Minibinder design against a DUF4183 domain-containing protein

The target was a DUF4183 domain-containing protein from Bacillales, and the sequence used may be just one domain of it. The site was a largely nonpolar surface made of strands and their neighboring loops.

Target sequence: MQGPQGPQGPQGERGATGTVIIPDIIILPTVQRYFHVITEDTQTQVTFPANAFTNDEGTPITAFLDIGPNSYSNLYINGILQEGGIYLLNESALTIIFNNQDIFSGTPIIIEIVRFLAQVIA

Starting binder, 89 residues: GTIDLSKIRYDDEAIDEDEAELDAESPELGLRVRVRVDGDEIIVTLSRDEDSDEEVSDEEILEFVALGIAAFFRFAGRRARPFVFRVAQ

In the starting design, the binder's helix lay against target Ile25, Ile27, Phe116 and Ala118 and reached the stretch from target Pro69 to Tyr72. Binder strands covered target Val20 and Ile22 and added packing on Ile25 and Ile27. All structures and binding effects described here were computed, and none was measured. Every swap was made in the binder, and each mutant was built from and compared with the running best, initially the starting design.

The first mutant, Glu21 to Trp with Val65 to Asp, was predicted to bind more weakly. No reliable bound arrangement emerged. Binder Glu21 had made no lasting contact, whereas Val65 in the helix had rested on target Ala118. Putting a carboxylate against that nonpolar surface was a plausible cause, although the tryptophan could also have contributed.

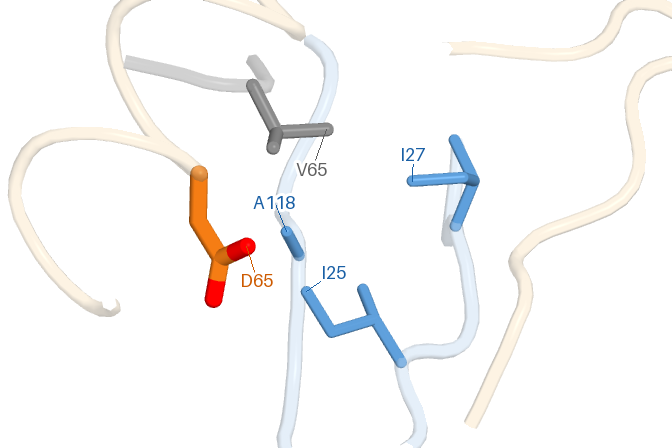
Val65 to Asp, overlaid on the earlier pose near target Ile25, Ile27 and Ala118, with the old side chain gray, the new one orange and target residues blue. Throughout, dashed lines are the polar contacts of just the one model drawn; the text follows the consensus of the predictions, so the two can differ.

Arg32 to Gln, Asp58 to Gly and Arg74 to Ala together scored below the running best. This complex could not be placed with confidence either. Binder Arg32 had been off the interface and Asp58 had only grazed target Pro23 and Val120, but Arg74 had donated a hydrogen bond to the backbone of target Ser71. Alanine cannot supply that bond, and glycine may also have loosened the helix.

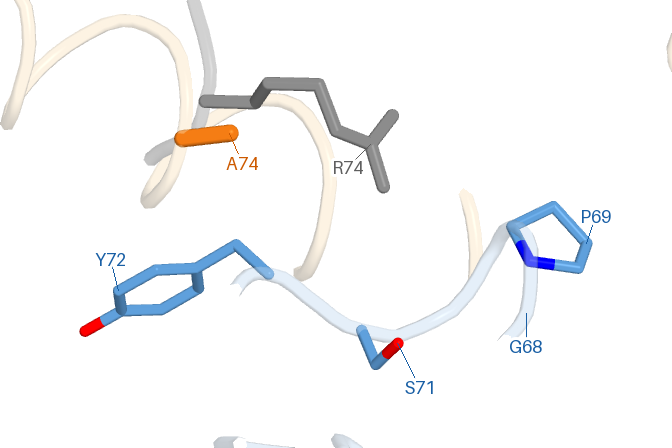
Arg74 to Ala, overlaid on the earlier pose near target Pro69, Ser71 and Tyr72.

With Asp12 to Ser, Glu21 to Gln and Leu62 to Phe, predicted affinity was lower. The binding geometry became uncertain. Of the three binder residues, only Leu62 had been in steady contact, nestled in the helix against target Ile25, Ala118, Gln119 and Val120. A larger, rigid ring may not have fitted that space.

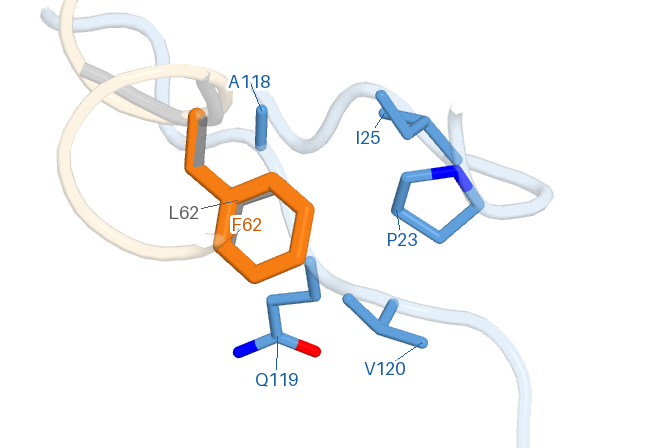
Leu62 to Phe, overlaid on the earlier pose among target Ile25, Ala118, Gln119 and Val120.

The combination of Glu50 to Phe, Val65 to Glu and Phe85 to Val was predicted to be harmful. It gave no dependable model of the complex. Binder Glu50, in a loop, had no regular partner. The other swaps again brought an acid toward target Ala118 and removed the strand's aromatic ring from target Ile27 and Phe116, and either could have disrupted the nonpolar packing.

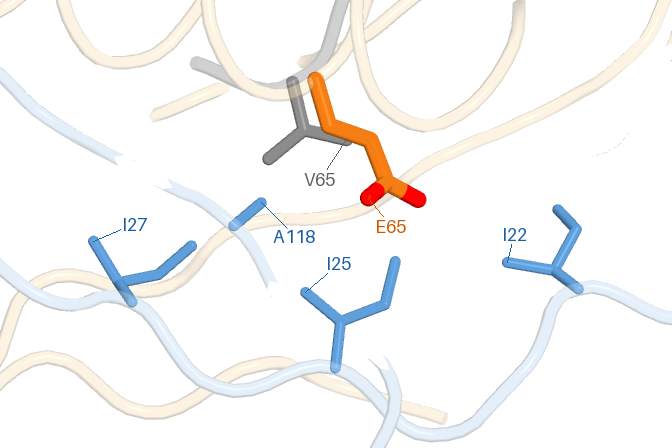
Val65 to Glu, overlaid on the earlier pose near target Ile25, Ile27 and Ala118.

Leu62 to Phe paired with Gln89 to Val scored below the running best. The pose was again unresolved. The binder's terminal Gln89 had lain against target Ile22 and hydrogen-bonded to its backbone, a bond that a valine side chain cannot make. The recurrence of Phe62 strengthened the suspicion of crowding, though that swap was never tested alone.

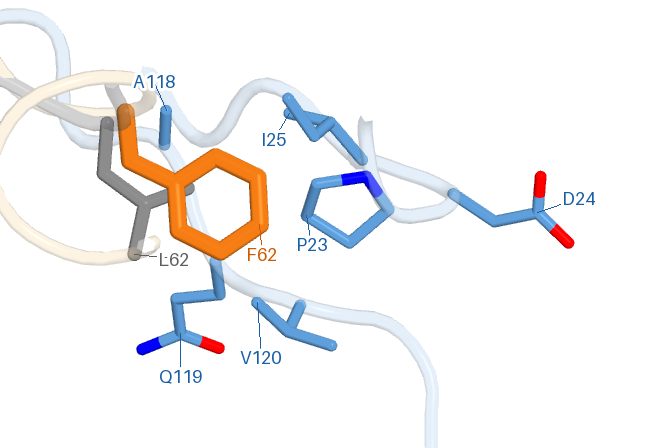
Leu62 to Phe, overlaid on the earlier pose near target Pro23, Ile25, Ala118 and Val120.

Glu50 to Met with Ile69 to Met was predicted to be harmless but no improvement, and it was not kept. Binder Met69 covered target Ile27 and Phe116 as isoleucine had, while Met50 merely brushed target Gly18 to Val20. As the binder shifted, its Val44 and Val65 took up packing on target Ile27, Val87 gave it up, and Gln89 lost its hydrogen bond. These changes may have roughly cancelled.

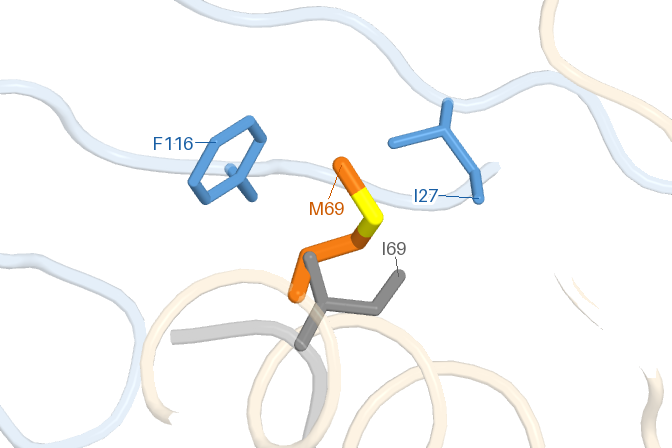
Ile69 to Met beside target Ile27 and Phe116.

The mutant carrying Arg48 to Tyr, Ala71 to Ser and Arg78 to Leu was predicted to bind much more tightly, and it became the running best. On its strand, binder Tyr48 reached target Ile22 as well as Val20. Binder position 71 stayed out of contact, and Leu78 surrendered the arginine's packing on target Tyr72 and hydrogen bond to target Asn74. In the adjusted pose, binder Arg74 packed on target Tyr72 and gained a hydrogen bond to the backbone of target Pro69. Better seating of the whole binder may explain the gain, but no single swap could be credited.

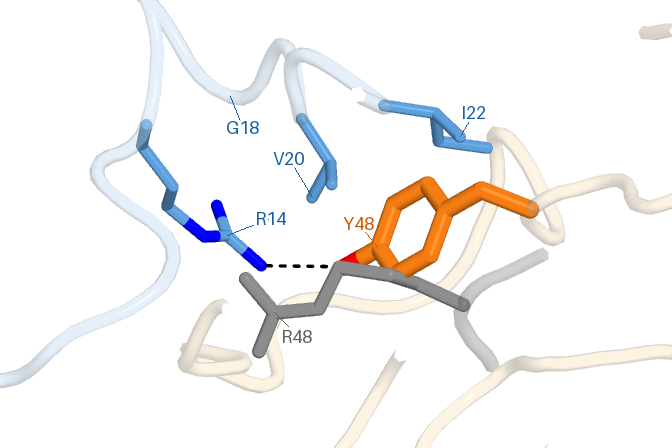
Arg48 to Tyr near target Val20 and Ile22.

Leu5 to Pro and Leu67 to Ile were predicted to be helpful, and both were carried forward. Binder Pro5, in a loop, kept leucine's contact with target Pro69. In the helix, Ile67 touched that same proline and also target Asn70 as the pose moved. The more compact shapes may have suited this target loop.

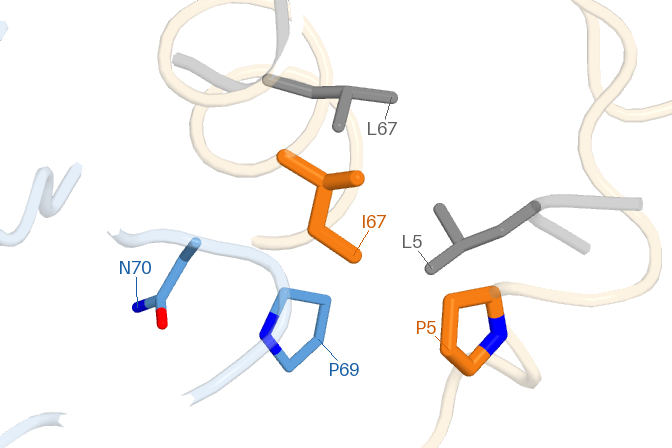
Leu67 to Ile and Leu5 to Pro beside target Pro69 and Asn70.

For Leu46 to Met with Phe85 to Ile, predicted affinity was lower. Binder Met46 still met target Ile22, but Ile85 retained only target Ile27, where the ring had also reached Phe116 and Met1. The binder moved, losing Val65's packing on target Ala118 and Arg74's bond to target Pro69. Isoleucine was probably too short to span the patch.

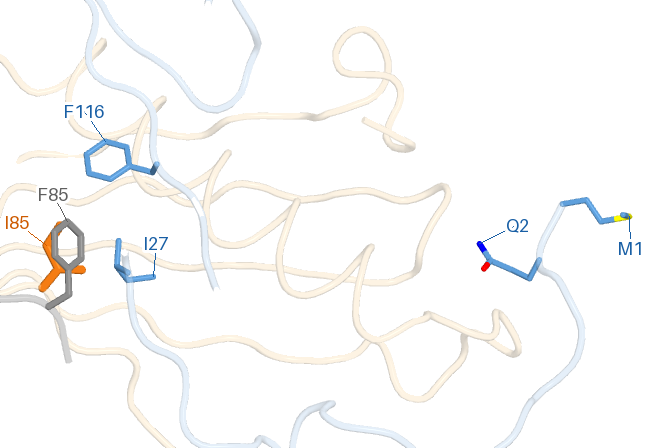
Phe85 to Ile near target Met1, Ile27 and Phe116.

Tyr48 to Glu, Glu50 to Asp and Ile69 to Val scored level with the running best and were set aside. Binder Glu48 stayed on target Val20 and hydrogen-bonded to its backbone, Asp50 lost a contact with target Thr17, and Val69 kept both target Ile27 and Phe116. A shift also cost binder Arg74 its bond to target Pro69. Evidently position 48 did not need an aromatic ring.

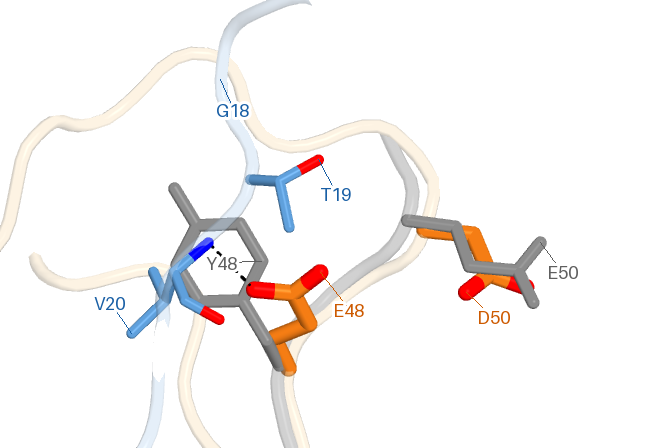
Tyr48 to Glu and Glu50 to Asp near target Gly18, Thr19 and Val20, with the old binder overlaid on the new pose.

Tyr48 to Lys, Ile69 to Thr and Arg81 to Glu scored above the running best and replaced it. Binder Lys48 still lay on target Val20. The smaller Thr69 touched only target Phe116, while binder Val44 and Val65 moved onto target Ile27. The backbone of binder Leu78 gained a hydrogen bond to target Tyr72, and Arg74 lost its bond to target Pro69. Binder Glu81, replacing a loop arginine that had grazed target Met1, ended up near the like-charged target Glu112. The repacking may have outweighed that repulsion, but the contacts did not settle the cause.

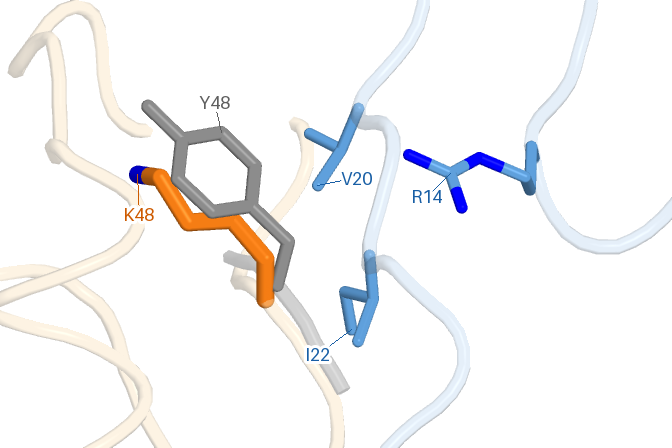
Tyr48 to Lys near target Val20 and Ile22.

Gly1 to Asp with Asp53 to Pro left predicted affinity essentially unchanged and was not adopted. Both positions lay in binder loops, with no steady target contact before or after, which was consistent with the flat result.

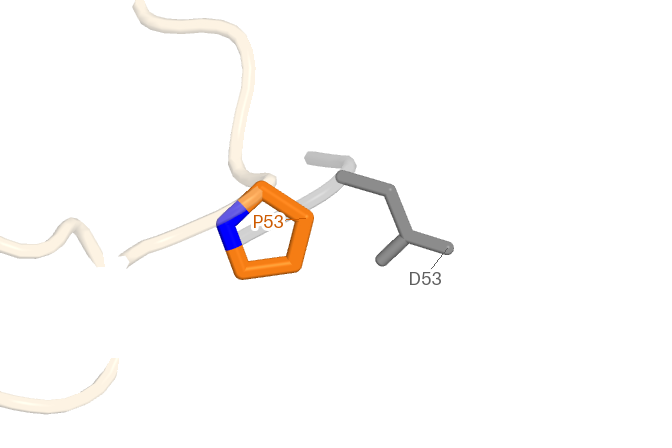
Asp53 to Pro, with no target residue near enough to be drawn.

Val44 to Ile with Arg74 to Phe was predicted to bind more weakly. Binder Ile44 stayed on target Ile27, though Val65 lost its contact there. Phe74 only skimmed target Tyr72 and could not replace the arginine's hydrogen bond to the backbone of target Ser71. Together with the earlier alanine swap, this suggested that the position needed a long hydrogen-bond donor.

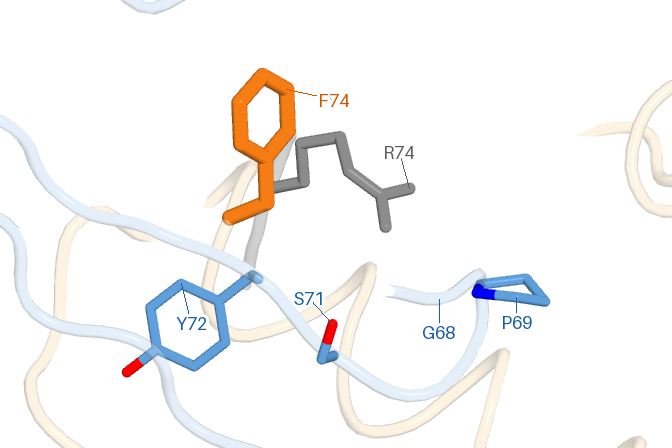
Arg74 to Phe near target Pro69, Ser71 and Tyr72.

Ile67 to Tyr, Arg79 to His and Ala80 to Leu were predicted to be harmful as a set. Binder Arg79 had made a hydrogen bond to target Tyr76 and a salt bridge with target Glu112, whereas the shorter histidine hardly reached either. Binder Leu80 kept alanine's backbone bond to target Tyr72 and contact with Phe116, but traded packing on Tyr72 for Pro29. Binder Tyr67 stayed on target Pro69 and met Asn70 through a backbone bond. The binder shifted, gaining helix contacts with target Asn70 and Ile25 while losing Pro5's packing and Leu78's backbone bond. The two bulkier side chains may have pushed it out of its earlier fit.

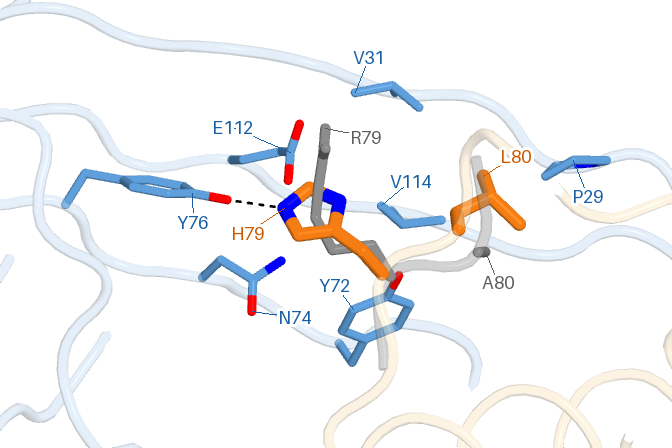
Ala80 to Leu and Arg79 to His near target Pro29, Tyr72, Tyr76 and Glu112, with the old binder overlaid on the new pose.

Leu46 to Val with Ala80 to Val was predicted to bind more tightly and became the running best. Binder Val46 kept the strand's contact with target Ile22. In the loop, Val80 preserved the backbone bond to target Tyr72 and, in place of packing on that ring, lay against target Pro29 and Val114 as well as Phe116. Valine seemed to fill this nonpolar space without displacing the binder. Binder Asp58 also settled on target Pro23, and the gain came despite the loss of Arg79's salt bridge.

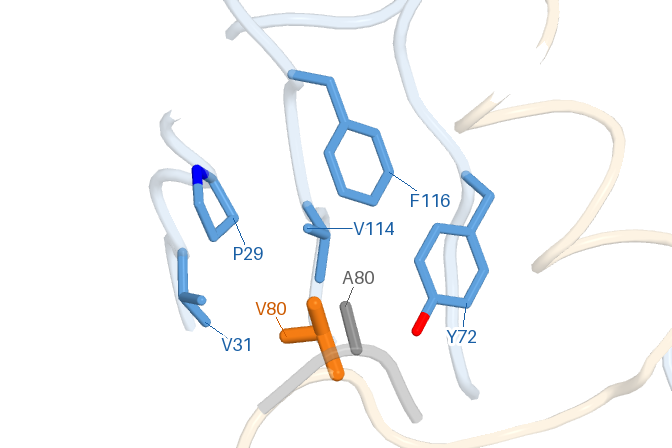
Ala80 to Val among target Pro29, Tyr72, Val114 and Phe116.

Lys48 to Tyr, Ser57 to Thr and Asp58 to Asn were predicted to be neutral and were not retained. Binder Tyr48 covered target Val20 as lysine had, Asn58 remained on target Pro23, and loop position 57 stayed clear of the target. Binder Arg79 lost its hydrogen bond to target Tyr76 at no apparent net cost.

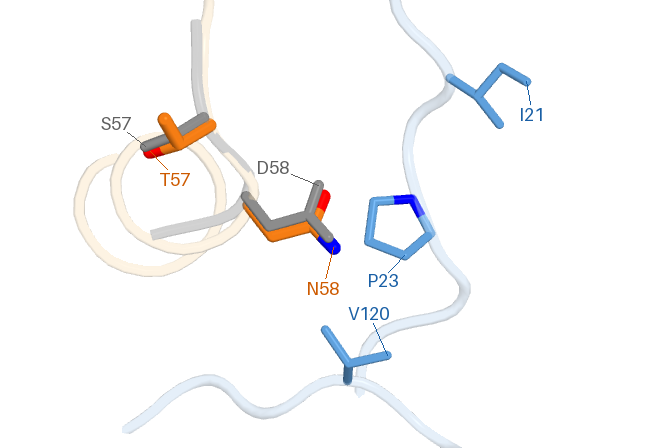
Asp58 to Asn and Ser57 to Thr near target Ile21, Pro23 and Val120.

Ile67 to Ser, Arg79 to Trp and Phe85 to Ala scored far below the running best. Binder Phe85 had covered target Ile27, Pro29 and Phe116, and alanine reached none of them. Ser67 exchanged packing on target Pro69 and Asn70 for a backbone bond to Asn70, while Trp79 found no stable partner. The displaced helix gained contacts with target Asn70 and Tyr72, but binder Pro5, Asp58 and Leu78 lost theirs. Removing so much nonpolar packing was the likeliest cause.

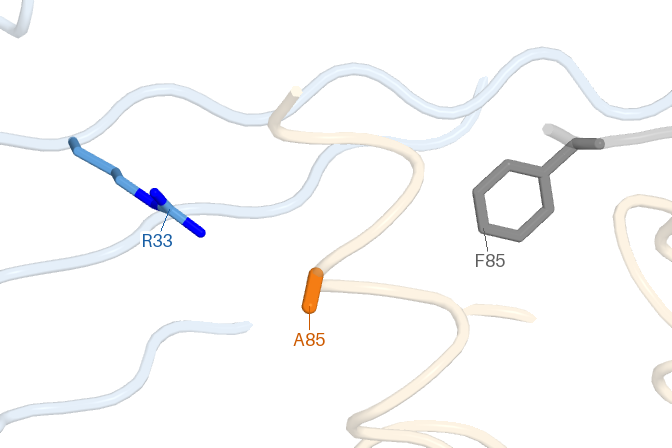
Phe85 to Ala with target Arg33 drawn and the old binder overlaid on the new pose.

With Lys48 to Tyr and Asp58 to Asn, predicted affinity was about the same, so the running best stood. Binder Tyr48 again lay on target Val20, Asn58 touched target Gly12 as well as Pro23, and Arg79 again lost its bond to target Tyr76. The similar result with and without Thr57 suggested that the threonine mattered little.

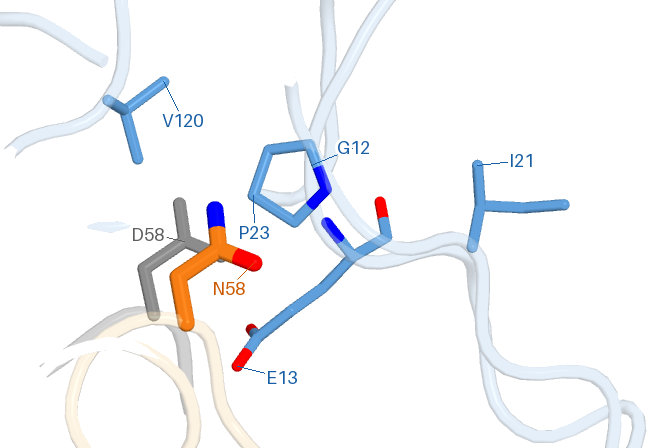
Asp58 to Asn near target Gly12, Pro23 and Val120.

The best design overall was the mutant that introduced Val46 and Val80. It also carried Pro5, Lys48, Ile67, Thr69, Ser71, Leu78 and Glu81 from earlier swaps. It was predicted to bind far more tightly than the start, and its interface was modelled with confidence.

Final binder sequence: GTIDPSKIRYDDEAIDEDEAELDAESPELGLRVRVRVDGDEIIVTVSKDEDSDEEVSDEEILEFVAIGTASFFRFAGLRVEPFVFRVAQ

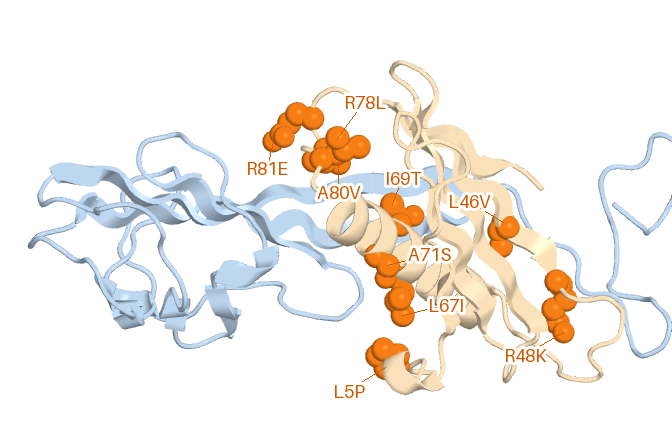
The final complex, with the target pale blue, the binder pale orange and side chains that differ from the start as orange spheres.

The predictions favored close nonpolar packing across target Ile25, Ile27, Pro29, Val114, Phe116 and Ala118. On the binder, that meant leucine at 62, valines at 44, 65, 80 and 87, Phe73 against target Tyr72 and Phe116, and an aromatic ring at 85. At the edges, they favored binder Pro5 and Ile67 on target Pro69, and Val46 and Gln89 on target Ile22. The main polar anchors were binder Arg74, bonded to the backbone of target Ser71, and the backbone bonds from binder positions 78 and 80 to target Tyr72. Binder position 48 accepted varied long side chains, and position 69 accepted threonine or a moderately sized nonpolar one. Arginine was the safest choice at binder position 79, although its individual bonds appeared dispensable.

The predictions disfavored mutants with an acid at binder position 65, phenylalanine at 62, a smaller side chain at 85, tyrosine or serine at 67, or no hydrogen-bond donor at 74. Because every mutant combined swaps, these preferences were inferences, and the best supported were those that recurred at positions 62, 65, 74 and 85.